Substitutions in a nanobody designed against a Nostocales SprT-like domain-containing protein

Target, the SprT-like domain-containing protein (possibly a single domain of it): MEDWQVFCTQWQQRLKLQDWDVNVKIVSLREMGESLSGSVTYNIGKKIADIKLIKPEDYPCDSMRPQDMEETLVHELLHLHFAPLGIENDTPEQLAEEQAINALAKALIQFKRSTTPMENFPEG

Starting binder, a 115-residue nanobody: QLQLVESGGGLVQAGGSMRLSCAASRNFFLILMGWHRQAPGKQRELVAKILLDETEYADSVKGRFTISRDNTKNTVYLQMNSLKVEDTAVYYCAATDFRTGRFYWGQGTQVTVSS

Predicted complex (target, then binder):
Amino acid sequence: MEDWQVFCTQWQQRLKLQDWDVNVKIVSLREMGESLSGSVTYNIGKKIADIKLIKPEDYPCDSMRPQDMEETLVHELLHLHFAPLGIENDTPEQLAEEQAINALAKALIQFKRSTTPMENFPEG
Amino acid sequence: QLQLVESGGGLVQAGGSMRLSCAASRNFFLILMGWHRQAPGKQRELVAKILLDETEYADSVKGRFTISRDNTKNTVYLQMNSLKVEDTAVYYCAATDFRTGRFYWGQGTQVTVSS
């Protein structure tokens, strides 16, 4: 468990979120209560956040696409950058934010691992 | 709207060095910035990209080129060392804003490497 809190601290530095107090907890699917790989709750004024990540044993069996706990952590942390926008649930704006966060998290993980396809820029 | 203006291109002898600059019209926090190049008769290719402090390079330029950024000046740089004739191209600055899904290109700057 300490490894994921250390990973979180390192990712906070990369993401420029060092001013947030973030706690990471590895949970079962039952504790999560939903079919989510991760979740974050936060208080913007206090800059505190709690991240939950599903333990690897509880990931759905999917031979076509392995689960990525580190990418999930980055995804949840990125919500903290978007939090001041105050976007409400079940809106087109929330969908757009989630898609932007998905794209950013994927790109950042690929950069860190040096596995990026070079084509993040479509033809102009 | 994001405007990108490249500068720093020109003529340089093989083995030499050159630094390109890309001035952005506003802050590019969480915006993917990159350098592309297009040689005559060839397709435009990505050379280097940067997001926050993470960088990646095309294989053909690894170890010779360095992308960097100065957020206080809203500027991205491409330091090009050990230049080869095959590096001759128009170099473009590009940006991808994941928040809006928009893409931006600069006007380009010519780099010519002579033997």
């Amino acid at each position: 468990m300490e490894d994921w809190q250390v990973f979180c601290t390192q990712w906070q530095q990369r993401l420029k979120l060092q001013d947030w107090d973030v706690n990471v907890k590895i949970v079962s699917l039952r504790e999560m209560g939903e079919s989510l790989s991760g979740s974050v709750t936060y208080n913007i004024g206090k800059k505190i956040a709690d991240i939950k990540l599903i333990k690897p044993e509880d990931y759905p069996c999917d031979s076509m696409r392995p689960q990525d706990m580190e990418e999930t952590l980055v995804h949840e942390l990125l919500h903290l950058h978007f939090a001041p926008l105050g976007i409400e649930n079940d809106t087109p704006e929330q969908l757009a934010e989630e898609q932007a966060i998905n794209a950013l998290a994927k790109a950042l993980i690929q950069f860190k691992r040096s596995t990026t396809p070079m084509e993040n820029f479509p033809e102009g | 709207q994001l405007q990108l203006v490249e500068s720093g291109g020109g003529l340089v002898q093989a083995g030499g060095s050159m630094r390109l600059s890309c001035a952005a019209s506003r802050n590019f926090f969480l915006i993917l910035m990159g350098w592309h190049r297009q040689a005559p008769g060839k397709q435009r290719e990505l050379v280097a990209k940067i997001l926050l402090d993470e960088t990646e390079y095309a294989d053909s330029v690894k170890g010779r080129f360095t992308i960097s950024r100065d957020n206080t000046k809203n500027t991205v740089y491409l330091q090009m060392n050990s230049l080869k004739v095959e590096d001759t191209a128009v170099y473009y600055c590009a940006a991808t804003d994941f928040r809006t899904g928009r893409f931006y290109w600069g006007q380009g700057t010519q780099v010519t490497v002579s033997s």

The site has a helical part, which includes target Arg14, His81, Phe82, Leu104, Leu108 and Phe111, and a C-terminal loop carrying Met118, Phe121 and Pro122. The nanobody's three CDRs meet the helices, while the loop lies against both CDR and framework residues. Numbering is sequential along each chain and follows no antibody scheme.

All structures and binding effects here come from computation, and none is measured. Each trial makes a substitution in the baseline, the best design so far.

1. The L30M variant is examined for binding to the target, and the predicted result is a loss relative to the baseline. Binder Leu30, in CDR1, rests against target His81. With the longer, more flexible methionine, the nanobody cannot be placed reliably, so there are no new contacts to explain the loss. Leucine stays.

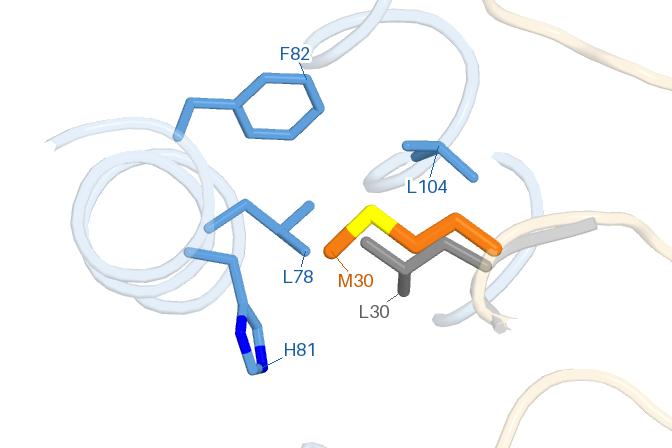
L30M is shown with the old side chain in gray, the new one in orange, and target Leu78, His81, Phe82 and Leu104 in blue. Each close-up shows one of several predicted models, with close polar atoms joined by dashes; a bond that most other predictions lack is treated as absent in the text.

2. Against the target, the E54L form is predicted to perform better than the baseline. In CDR2, Glu54 forms a salt bridge with target Arg14 and touches Phe111, whereas leucine lies against Arg14, Leu108, Phe111 and Lys112. Binder Asp53 takes over the salt bridge, although binder Leu51 and Leu52 lose contact with target Leu104 and Leu15, respectively. The gain probably comes from adding nonpolar contact while the arginine keeps a charged partner. E54L is carried forward.

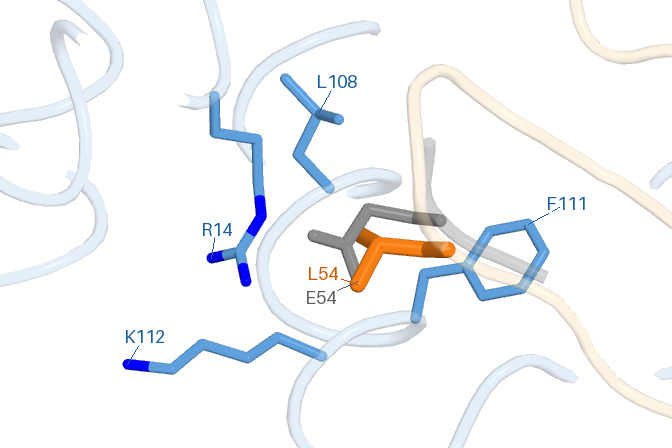
E54L is shown with target Arg14, Leu108, Phe111 and Lys112.

3. In terms of computed binding, L51Y is a large step backward from the baseline. Leu51 of CDR2 sits against target Leu108 and Phe111, and the tyrosine variant yields no dependable complex. A bulky ring with a hydroxyl may fit poorly on this hydrophobic helix face. The substitution is dropped.

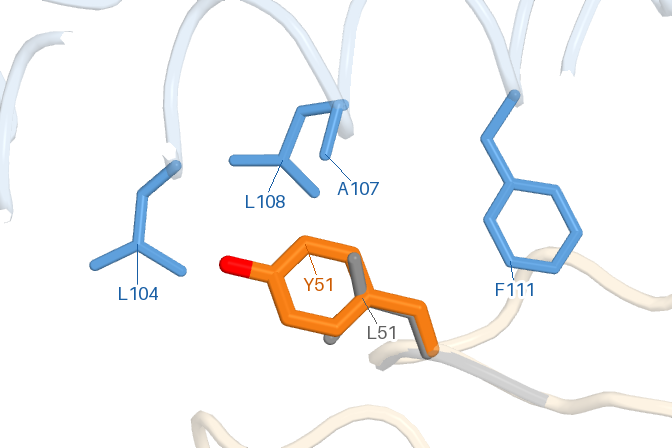
L51Y is overlaid on the earlier design's pose, beside target Leu104, Ala107, Leu108 and Phe111.

4. For the L51H variant, the predicted result is a large loss of binding relative to the baseline. How histidine would meet target Leu108 and Phe111 is unresolved. Both replacements at this position are rigid rings with polar atoms, which suggests a preference for an aliphatic side chain. Binder Leu51 is retained.

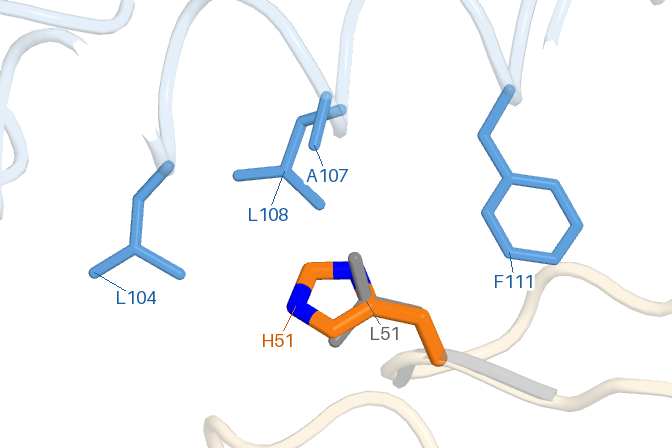
L51H is overlaid on the earlier design's pose, beside target Leu104, Ala107, Leu108 and Phe111.

5. The F98I form is expected to perform far worse against the target than the baseline. Phe98 in CDR3 covers target Ala103, Leu104 and Ala107, where the small alanines leave room for a flat ring. The variant's placement is uncertain, but isoleucine branches close to the backbone and may be unable to lie along the same surface. Phenylalanine stays.

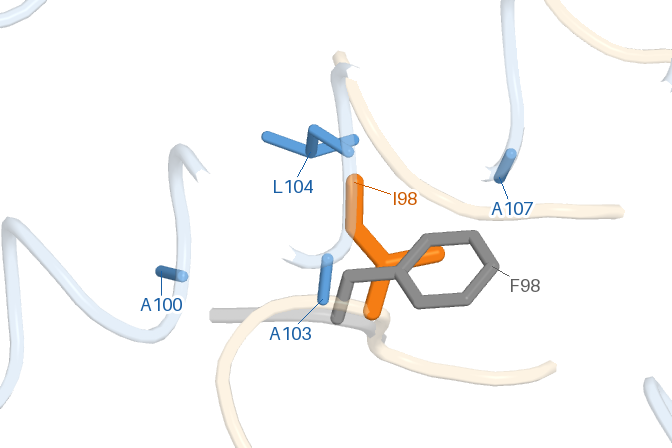
F98I is overlaid on the earlier design's pose, beside target Ala100, Ala103, Leu104 and Ala107.

6. In modelled binding, L54K is a large step backward from the baseline. Binder Leu54 contacts target Arg14, Leu108, Phe111 and Lys112, and no trustworthy arrangement emerges with lysine. A positive charge near two basic residues is probably repelled, and leucine's advantage over both glutamate and lysine points to a nonpolar preference. Leucine is kept.

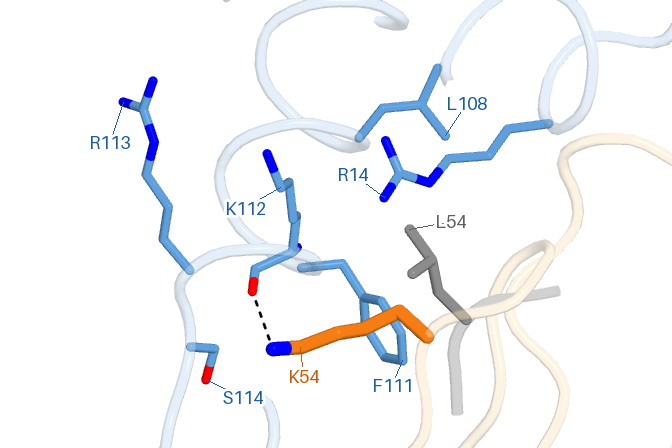
L54K is shown with target Arg14, Leu108 and Phe111 through Ser114.

7. Binding is computed for the L52W variant, and the result is a large loss relative to the baseline. Leu52 in CDR2 touches both target Arg14 and Leu108. Tryptophan may be too large for the space between these helical residues, though the variant's complex is too uncertain to show this. The baseline stands.

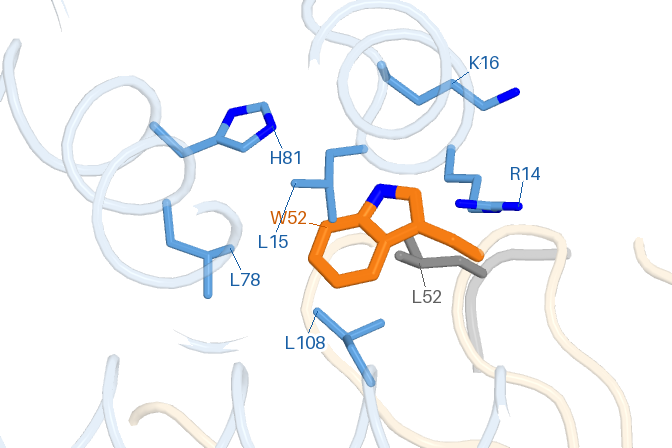
L52W is shown with target Arg14, Leu15, Lys16, Leu78, His81 and Leu108.

8. Against the target, the T96Y form is predicted to perform better than the baseline. Thr96 in CDR3 hydrogen-bonds to the backbone of target Asn120, while tyrosine instead lies against Phe121 and Pro122. Binder Leu46, Lys49 and Phe103 gain contacts with target Asn120, Met118 and Phe121, respectively, and the lysine loses its hydrogen bond to the target Pro117 backbone. Aromatic rings pair well with phenylalanine and proline, which plausibly helps to seat the loop. T96Y joins the baseline.

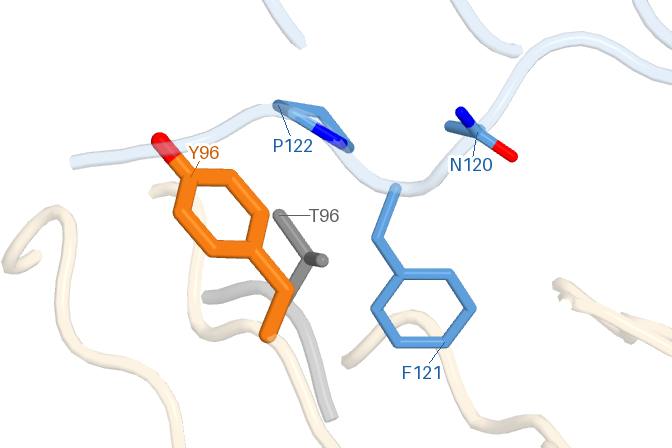
T96Y is shown with target Asn120, Phe121 and Pro122.

9. In terms of predicted binding, M33L is neither a gain nor a loss relative to the baseline. Either side chain at this CDR1 position only grazes target Phe121, which probably explains the indifference. A new contact between binder Leu30 and target Leu104 brings no evident benefit, and methionine stays.

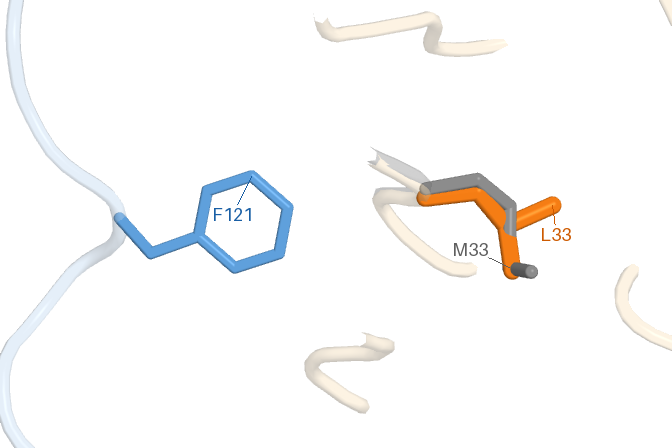
M33L is shown with target Phe121.

10. For the R99K variant, the computed result is parity with the baseline. Arginine and lysine at this CDR3 position both lean on target Phe82, and their long, positively charged side chains appear interchangeable. Binder Leu30 and Phe103 add contacts with target Leu104 and Gly124, respectively, without changing the outcome. The substitution is not adopted.

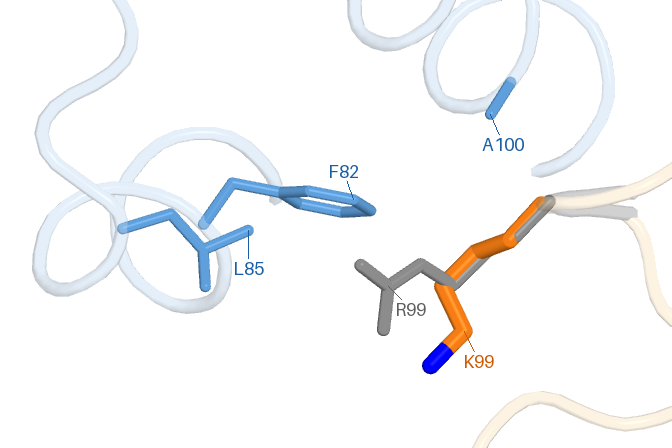
R99K is shown with target Phe82, Leu85 and Ala100.

11. The F103T form is predicted to perform far better against the target than the baseline. Threonine preserves this CDR3 position's contact with target Phe121 and adds a hydrogen bond to the Pro122 backbone. In the framework, His36 now touches target Asn120 and hydrogen-bonds to the Phe121 backbone, and the backbone of binder Arg44 bonds to target Asn120. Binder Leu46 loses its packing against target Asn120, as does binder Leu54 against target Leu108. A small polar side chain seems to let the loop settle where its hydrogen-bonding groups find partners. F103T is carried forward.

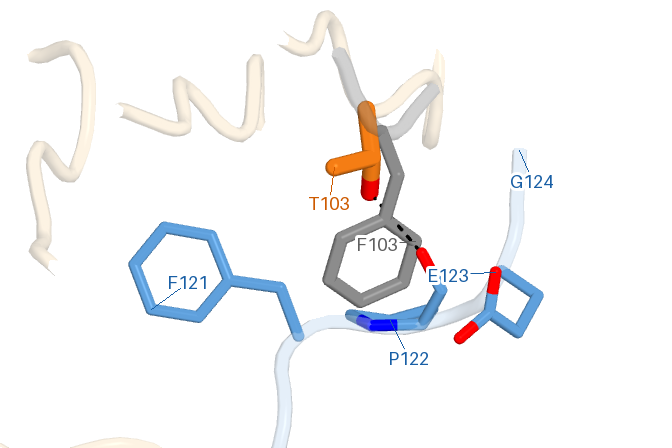
F103T is shown with target Phe121, Pro122, Glu123 and Gly124.

12. In modelled binding, F98V is a step backward from the baseline. Valine still meets target Ala103 and Leu104 but no longer reaches Ala107. Binder Lys49 and Glu56 lose packing against target Thr116, while binder Leu54 and Arg99 pick up target Lys112 and Leu104, respectively. Like isoleucine, valine is beta-branched and probably covers this patch poorly. Phenylalanine is retained.

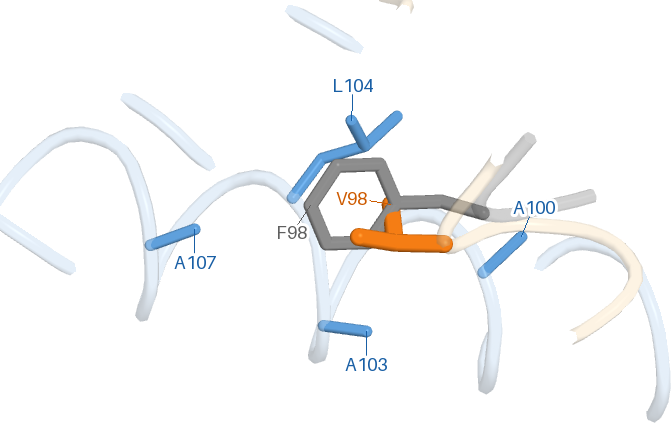
F98V is shown with target Ala100, Ala103, Leu104 and Ala107.

13. Binding is modelled for the A58D variant, and the result is parity with the baseline. Alanine and aspartate at this CDR2 position both make only marginal contact with target Met118, so the added charge presumably stays in solvent. Alanine is kept.

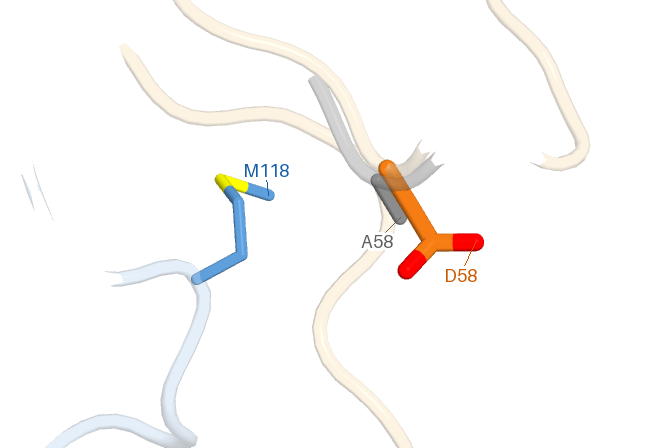
A58D is shown with target Met118.

14. Against the target, the F98M form is expected to perform on a par with the baseline. Methionine reproduces the ring's contacts with target Ala103, Leu104 and Ala107. Set beside isoleucine and valine, this suggests that reach and the absence of beta-branching matter more than aromaticity. The baseline keeps Phe98.

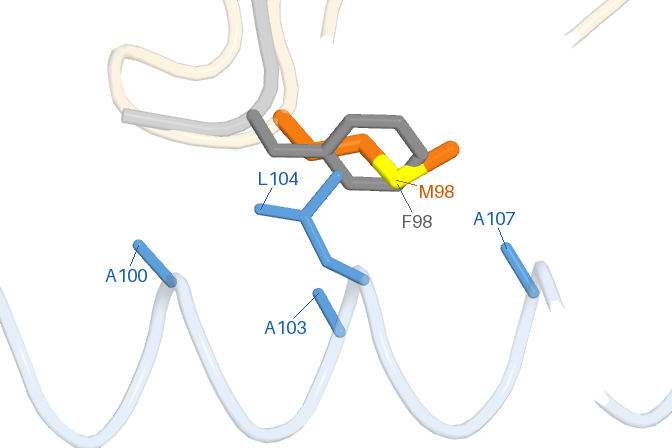
F98M is shown with target Ala100, Ala103, Leu104 and Ala107.

15. In terms of predicted binding, R99K is again neither a gain nor a loss, now relative to the baseline containing F103T. Lysine maintains the contact that arginine makes with target Phe82, and no other contacts change. Arginine stays.

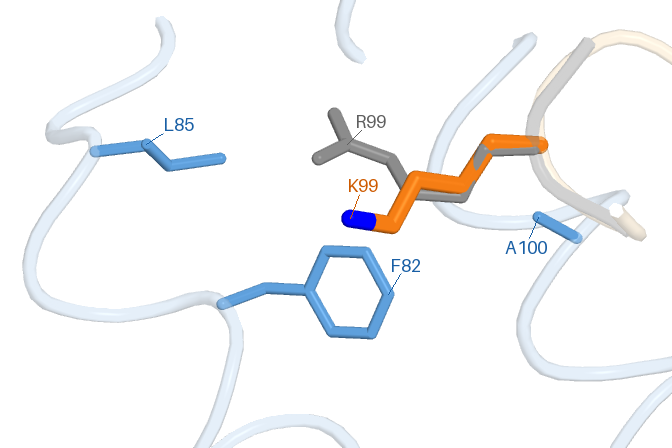
R99K is shown beside target Phe82, Leu85 and Ala100.

16. For the K49W variant, the computed result is a large loss of binding relative to the baseline. Lys49 in CDR2 runs past target Phe111, Thr116, Met118 and Phe121, and in this baseline it hydrogen-bonds to target Thr116 and the Pro117 backbone. Tryptophan keeps the hydrophobic neighbors but forms neither bond. Binder His36 and Arg44 also lose their hydrogen bonds to the loop, although binder Leu32 gains contact with target Met118. The lysine's amino group appears to anchor the loop in a way the bulky ring cannot. The substitution is dropped.

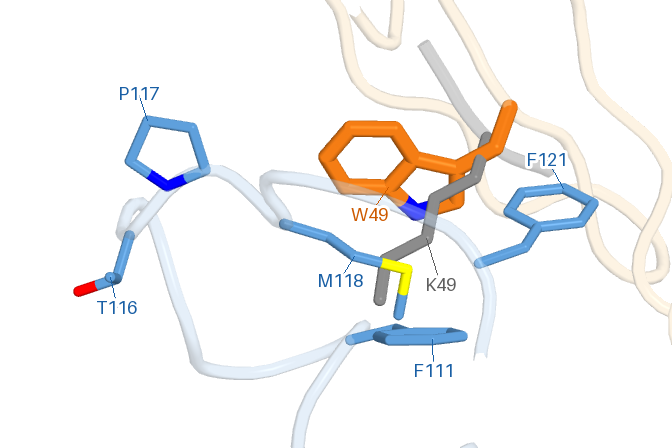
K49W is shown with target Phe111, Thr116, Pro117, Met118 and Phe121.

The best design overall is E54L/T96Y/F103T. It is predicted to bind far better than the starting nanobody, and its interface is modelled with confidence.

Final sequence: QLQLVESGGGLVQAGGSMRLSCAASRNFFLILMGWHRQAPGKQRELVAKILLDLTEYADSVKGRFTISRDNTKNTVYLQMNSLKVEDTAVYYCAAYDFRTGRTYWGQGTQVTVSS

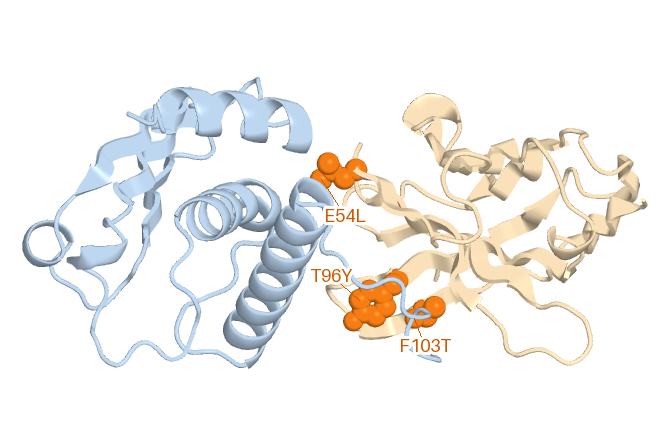
The whole final complex is shown with the target in pale blue, the binder in pale orange and the E54L/T96Y/F103T side chains as orange spheres.

On the target's helices, the predictions favor nonpolar side chains of matching shape. These are leucine at binder position 30 against target His81, leucines at binder positions 51, 52 and 54 around target Arg14, Leu108 and Phe111, and phenylalanine or methionine at binder position 98 across target Ala103, Leu104 and Ala107. Binder Asp53 supplies the modelled counter-charge to target Arg14.

Along the target's loop, the predictions favor aromatic packing combined with hydrogen bonds: binder Tyr96 against target Phe121 and Pro122, a small polar threonine at binder position 103, and lysine at 49, supported by framework His36 and Arg44. Binder positions 33, 58 and 99 tolerate the substitutions tried. The predictions weigh against methionine at binder position 30, rings at 49, 51 and 52, a positive charge at 54, beta-branched residues at 98 and phenylalanine at 103.